# Changing a minibinder against acyl carrier protein

The target is acyl carrier protein from Methylophilaceae, a small protein that carries growing fatty acid chains.

Target sequence: MTDTLKIISQLIADKLEVDVETIKPESNLTELGMDSLDTFDIIFSAEDTFNIKVPNDKVDIATVQDVANLADALISEQHPK

Starting binder, 65 residues: NEEEEEEEEEEELRRRYREGLITIFITMRRAYSYPPYKNRPYKKAVRKALRRILEALEAALAAAQ

Predicted complex (target, then binder):
């Protein structure tokens, strides 16, 4: 599990008030009980956490891994180290 | 033919659904950036309104299937 994936999984676990171990990369966000508003909340939390800005058209997100992949890509584009 | 028209109508509805999600995302971002963002009743009111819109988008998409 990547550092980004771990952090995002913890953000989701905190929102849903569940143990992070119940959240797997392949987990479908809707099946975890999140609607699109919840998903966008997580995206905003990730923006603050990673200091990134997610484009307004990135609304096609299905799994925990999708959020992590999006974050990884944006970190690379906006904060190359 | 009639099946092609139905598929095109479904694609249009899915496109409108996606556009609706984008609009919701932009609205949430603006609401969360609004200077009195610490005003919890304001954020709750915006979120409640957006949930109604989301439910309407989902209902419209489900009705087309």
């Amino acid at each position: 599990m990547t550092d980004t994936l771990k952090i995002i999984s913890q953000l989701i676990a905190d929102k849903l008030e569940v143990d992070v171990e119940t959240i797997k990369p392949e987990s479908n966000l809707t099946e975890l009980g999140m609607d699109s508003l919840d998903t966008f909340d997580i995206i905003f939390s990730a923006e603050d956490t990673f200091n990134i800005k997610v484009p307004n058209d990135k609304v096609d997100i299905a799994t925990v891994q999708d959020v992590a992949n999006l974050a990884d890509a944006l970190i690379s584009e906006q904060h190359p180290k | 033919n009639e099946e092609e028209e139905e598929e095109e109508e479904e694609e249009e509805l899915r496109r409108r659904y996606r556009e609706g999600l984008i609009t919701i995302f932009i609205t949430m971002r603006r609401a969360y950036s609004y200077p009195p963002y610490k005003n919890r009743p304001y954020k709750k009111a915006v979120r409640k309104a957006l949930r109604r819109i989301l439910e309407a988008l989902e209902a419209a998409l489900a009705a087309a299937q």

The target's site has a hydrophobic patch (L37, F40, I43, F44, V59) bordered by acidic residues, including D35, D38, D41, E47 and D60. Two binder helices lie against it. Every structure and binding outcome here is computed, and none is measured. Each mutant is made from, and compared with, the best design so far, called the incumbent.

## M28F and R51N

Problem: What is the net effect of M28F and R51N on binding?

Solution: A large predicted loss. Binder M28 rests on target L37, F40 and F44, while binder R51 forms a salt bridge with target D35. The mutant cannot be placed reliably, and neither change can be blamed alone.

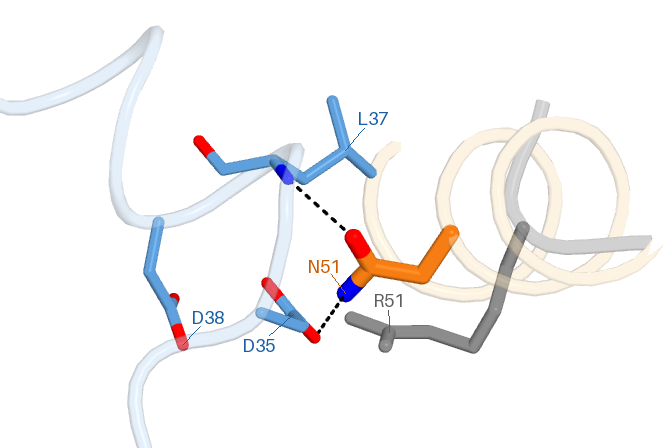
R51N is shown near target D35, L37 and D38, with the old side chain gray, the new orange and the target blue. Each close-up shows one of several predicted models, with close polar atoms joined by dashes; the text goes by what most predictions agree on, which may be fewer bonds.

## Y32K and R47W

Problem: Do Y32K and R47W reduce the binder's affinity?

Solution: Yes, predicted affinity falls sharply. Binder Y32 hydrogen-bonds to target D41, and binder R47 pairs with target D38 and D41. Tryptophan cannot form those salt bridges, but without a dependable model the cause remains uncertain.

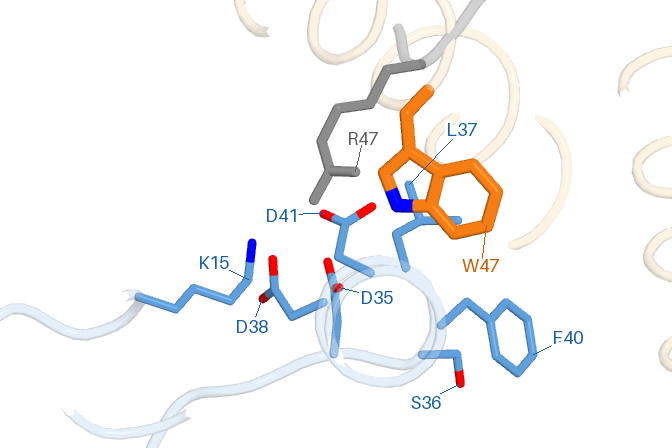
R47W is overlaid on the incumbent's pose near target K15, L37, D38 and D41.

## R51Y

Problem: If R51Y is made, does binding suffer?

Solution: Yes, predicted binding suffers badly, and no convincing complex emerges. Binder R51 touches target L37 and pairs with D35, which probably favors a positive partner over a neutral ring.

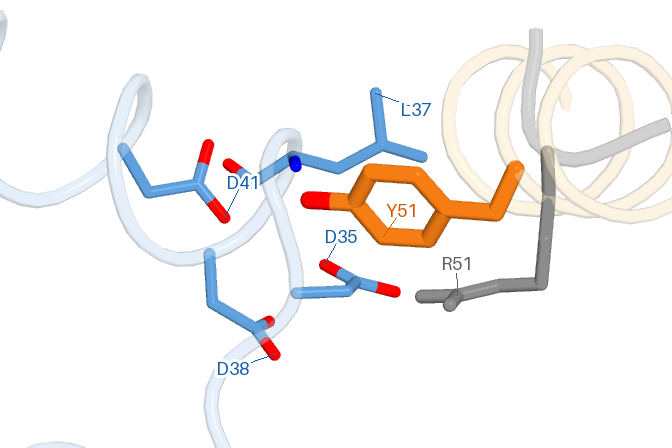
R51Y is overlaid on the incumbent's pose near target D35 and L37.

## E10L

Problem: Explain whether E10L gains or loses affinity.

Solution: It gains predicted affinity and becomes the incumbent. Neither residue at this position in the binder's first helix touches the target consistently, so contacts do not explain the gain.

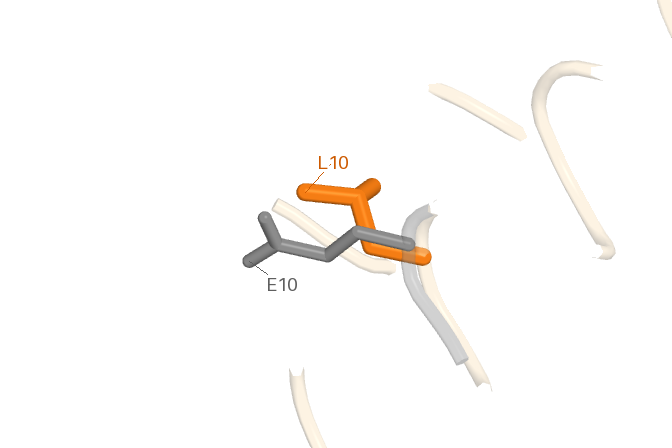
E10L is shown with no target residue nearby.

## R47L and L54M

Problem: With R47L and L54M, does the binder hold on as well as before?

Solution: No, it is predicted to hold far less well, and its placement is uncertain. Leucine cannot keep binder R47's salt bridges to target D38 and D41, while methionine may disturb binder L54's fit against target D35 and S36. Either could matter.

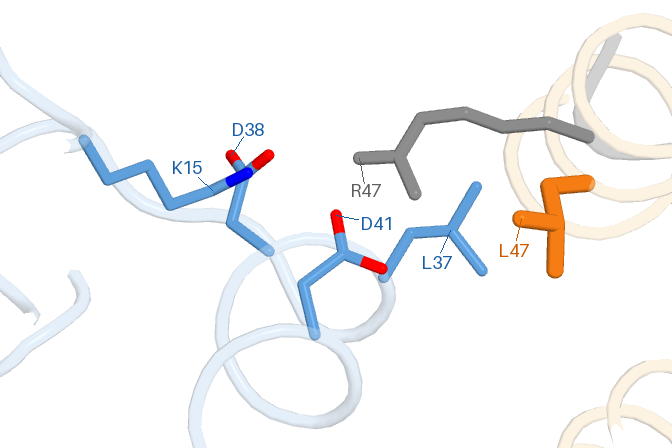
R47L is overlaid on the incumbent's pose near target L37, D38 and D41.

## Y32R

Problem: What is the net effect of Y32R on binding?

Solution: A predicted gain, and the change is kept. Binder position 32 stays against target F44 but trades a hydrogen bond with D41 for a salt bridge with D48. Arginine's long, charged side chain seems to suit this border between hydrophobic and acidic surface.

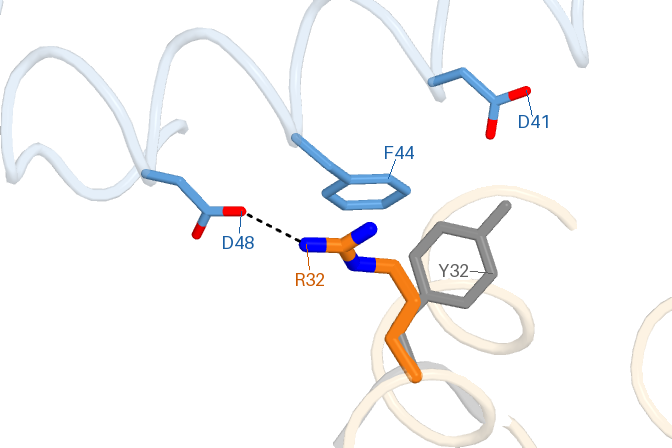
Y32R is shown with target D41, F44 and D48.

## L21E

Problem: Does L21E reduce affinity for the target?

Solution: Yes, predicted affinity drops steeply, leaving no trustworthy bound arrangement. Binder L21 leans on target V59, and putting a charge against that nonpolar side chain is probably costly.

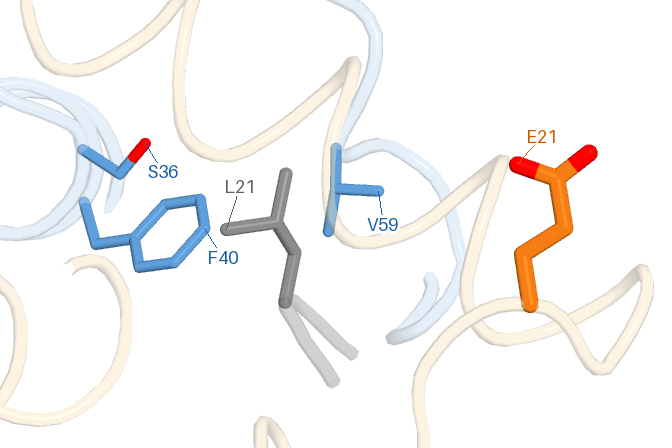
L21E is overlaid on the incumbent's pose near target S36, F40 and V59.

## F25M and R47L

Problem: If F25M and R47L are made, does binding suffer?

Solution: No, predicted binding holds roughly steady, and the incumbent stays. Binder M25 keeps phenylalanine's contacts with target F40, I43, F44 and N56. Binder L47 loses the salt bridges and only grazes target L37. Those bridges appear dispensable here, unless methionine compensates.

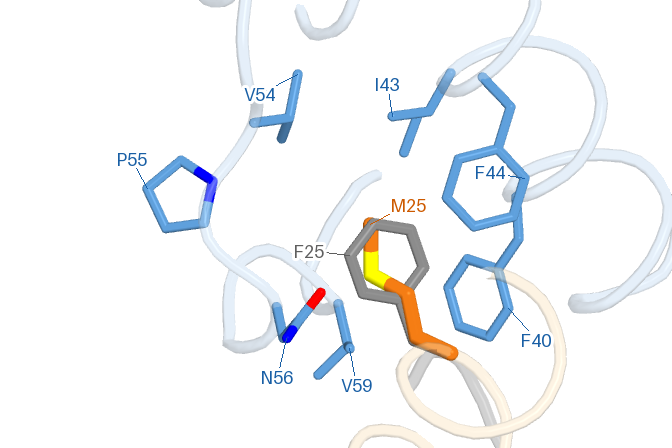
F25M is shown with target F40, I43, F44 and N56.

## R18E

Problem: Explain whether R18E gains or loses affinity.

Solution: It loses predicted affinity. Binder R18 pairs with target D60 and hydrogen-bonds to the backbone of D57. Glutamate does neither, merely brushing target V59, and its charge probably suits this acidic loop poorly.

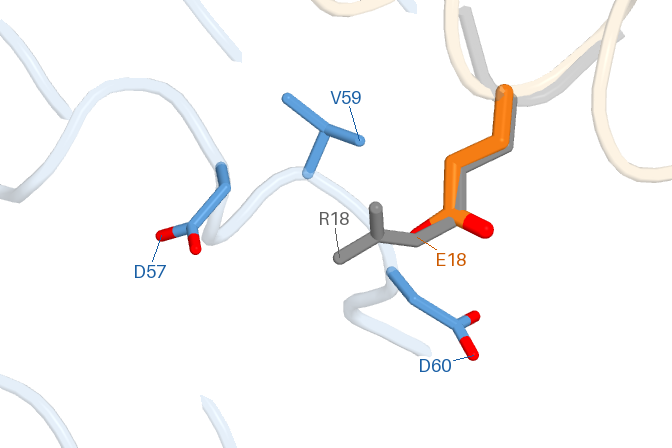
R18E is shown with target D57, V59 and D60.

## R29S

Problem: Does the R29S mutant hold on as well as before?

Solution: No, its predicted hold is weaker. Binder R29 pairs with target E47 and hydrogen-bonds to N56 and the backbone of V54. Serine, apparently too short to reach them, retains only target F44. A new contact between binder I22 and target N56 does not make up the difference.

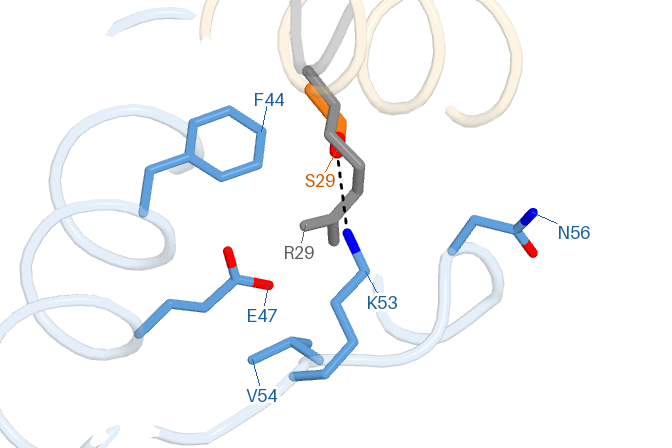
R29S is shown with target F44, E47, V54 and N56.

## R18A and F25L

Problem: What is the net effect of R18A and F25L on binding?

Solution: A predicted loss. Binder A18 gives up the links to target D57 and D60, and the smaller binder L25 no longer reaches target I43. Both losses may contribute.

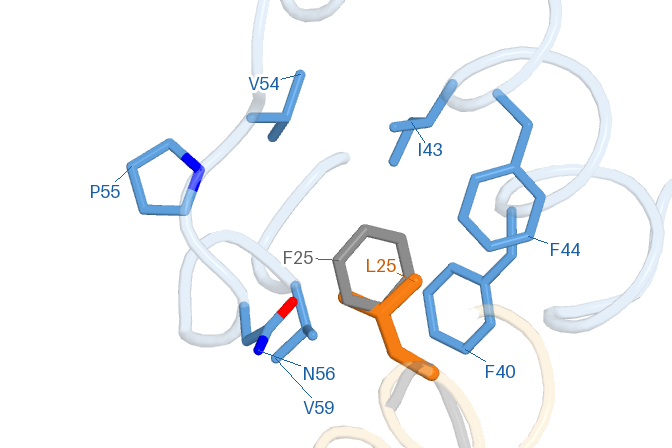
F25L is shown with target F40, I43, F44 and N56.

## K43R and R51K

Problem: Do K43R and R51K reduce affinity?

Solution: No, they raise predicted affinity, and both are kept. Binder K51 preserves the salt bridge to target D35 and the contact with L37, while binder position 43 has no lasting target contact before or after. Retained charge may explain why lysine is tolerated, but the contacts leave the gain unexplained.

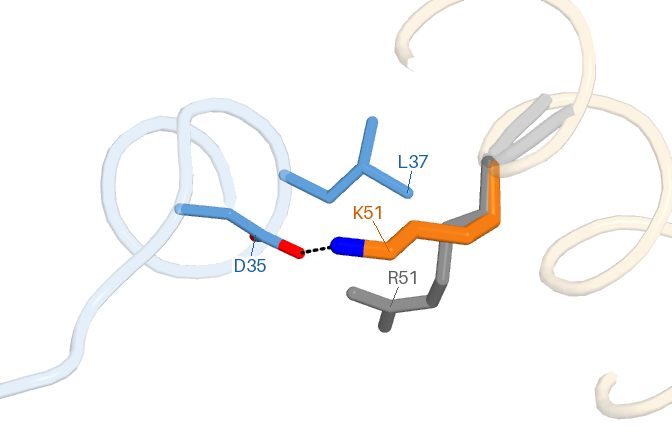
R51K is shown with target D35 and L37.

## F25Y and K51E

Problem: If F25Y and K51E are made, does binding suffer?

Solution: Yes, binding is expected to suffer. Binder E51 faces target D35 with a like charge, although binder R47 picks up a salt bridge to that aspartate. Binder Y25 adds contact with target V59. Repulsion is plausible, but this mutant does not separate the changes.

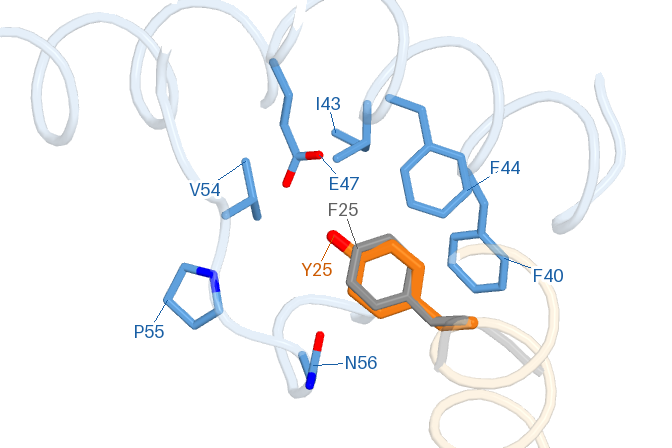
F25Y is shown with target F40, I43, F44 and N56.

## R18M and L54Y

Problem: Explain whether the mutant with R18M and L54Y gains or loses affinity.

Solution: It loses a great deal of predicted affinity. Binder M18 touches target D60 but lacks arginine's salt bridge and hydrogen bond, while the bulkier binder Y54 adds target L37. Target V59 also loses binder L21 and gains binder F25, suggesting a shifted fit that either change could cause.

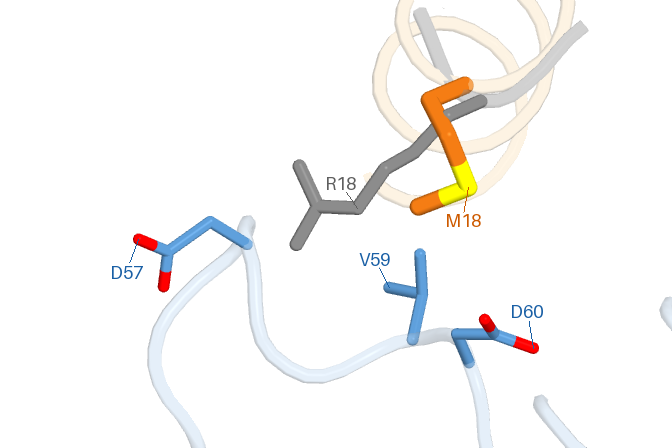
R18M is shown with target D57, V59 and D60.

## E3G

Problem: Does the E3G mutant hold on as well as before?

Solution: Yes, about as well by prediction, so the incumbent stays. Binder position 3 makes no persistent target contact as either glutamate or glycine.

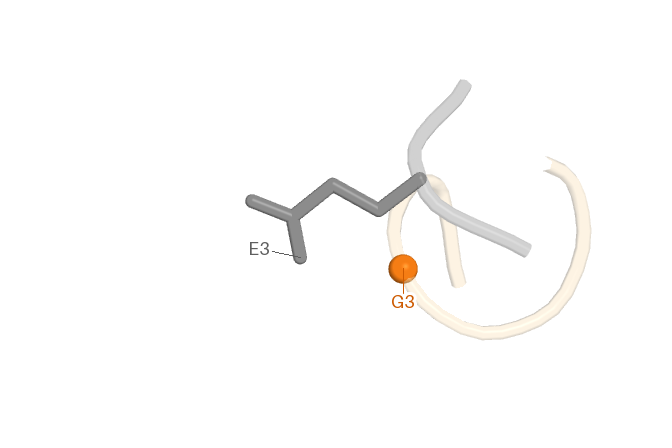
E3G is shown with no target residue in range.

## E5A

Problem: What is the net effect of E5A on binding?

Solution: Essentially none is predicted, and the change is not kept. Binder position 5 stays out of the interface with either side chain.

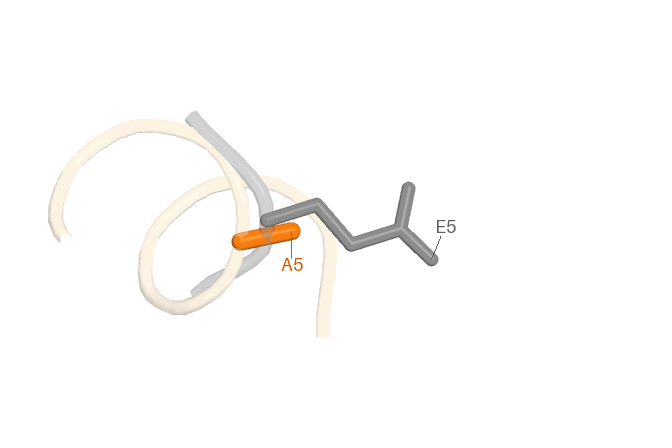
E5A is shown without any neighboring target residue.

## Y34S and P36L

Problem: Do Y34S and P36L reduce affinity?

Solution: No, they raise predicted affinity, and this mutant becomes the incumbent. Both lie in a binder loop with no regular target contact before or after. The loop might position the helices differently, but contacts neither explain the gain nor single out one change.

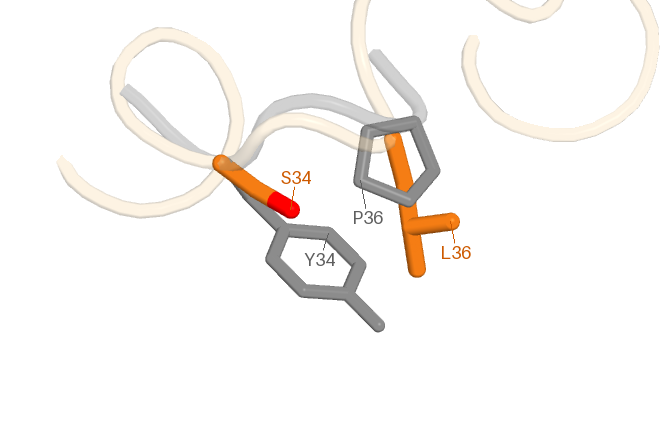
Y34S and P36L are shown with no target residue nearby.

## F25Y

Problem: If F25Y is made alone, does binding suffer?

Solution: Yes, predicted binding suffers. Binder Y25 keeps target F40, I43, F44 and N56 and even adds V59, so more contact need not help. Its hydroxyl may fit poorly in this largely nonpolar patch. The earlier loss with F25Y and K51E therefore cannot be assigned to K51E alone.

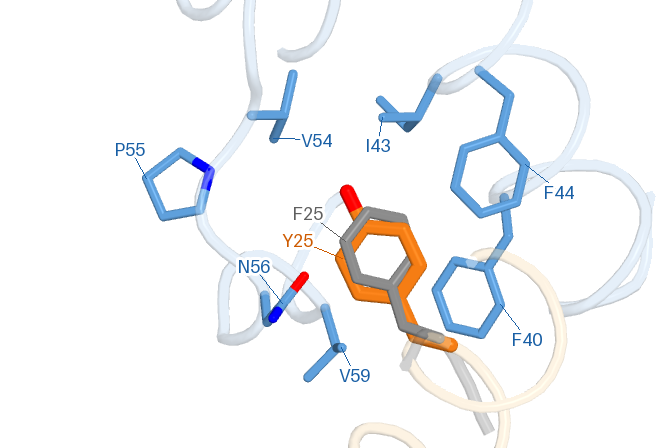
F25Y is shown with target F40, I43, F44, N56 and V59.

## The final design

The best design carries E10L, Y32R, Y34S, P36L, K43R and R51K. It is predicted to bind far better than the start, with a confidently modelled interface.

Final sequence: NEEEEEEEELEELRRRYREGLITIFITMRRARSSPLYKNRPYRKAVRKALKRILEALEAALAAAQ

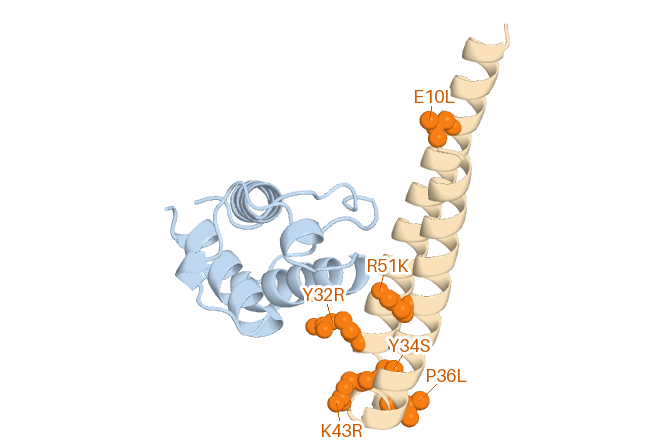
The final complex shows the target in pale blue and the binder in pale orange, with changed side chains as orange spheres.

## What this target wants

The predictions favor a nonpolar center, with binder L21, I22, I24, F25, M28 and L50 covering the target's hydrophobic patch. Binder position 25 suits phenylalanine, with methionine tolerated alongside R47L.

Around that center, they favor long, positive binder side chains: R18 for target D60, R29 for target E47, R32 for target D48, and lysine or arginine at 51 for target D35. The need for binder R47 is less clear. Changes outside the interface, at binder position 10 and in the loop, also improve predicted binding.

On the binder, the predictions argue against glutamate at 18 or 21, serine at 29, and tyrosine at 25 or 51. Leucine is the safer choice at 54, although its replacements are tested only alongside other changes.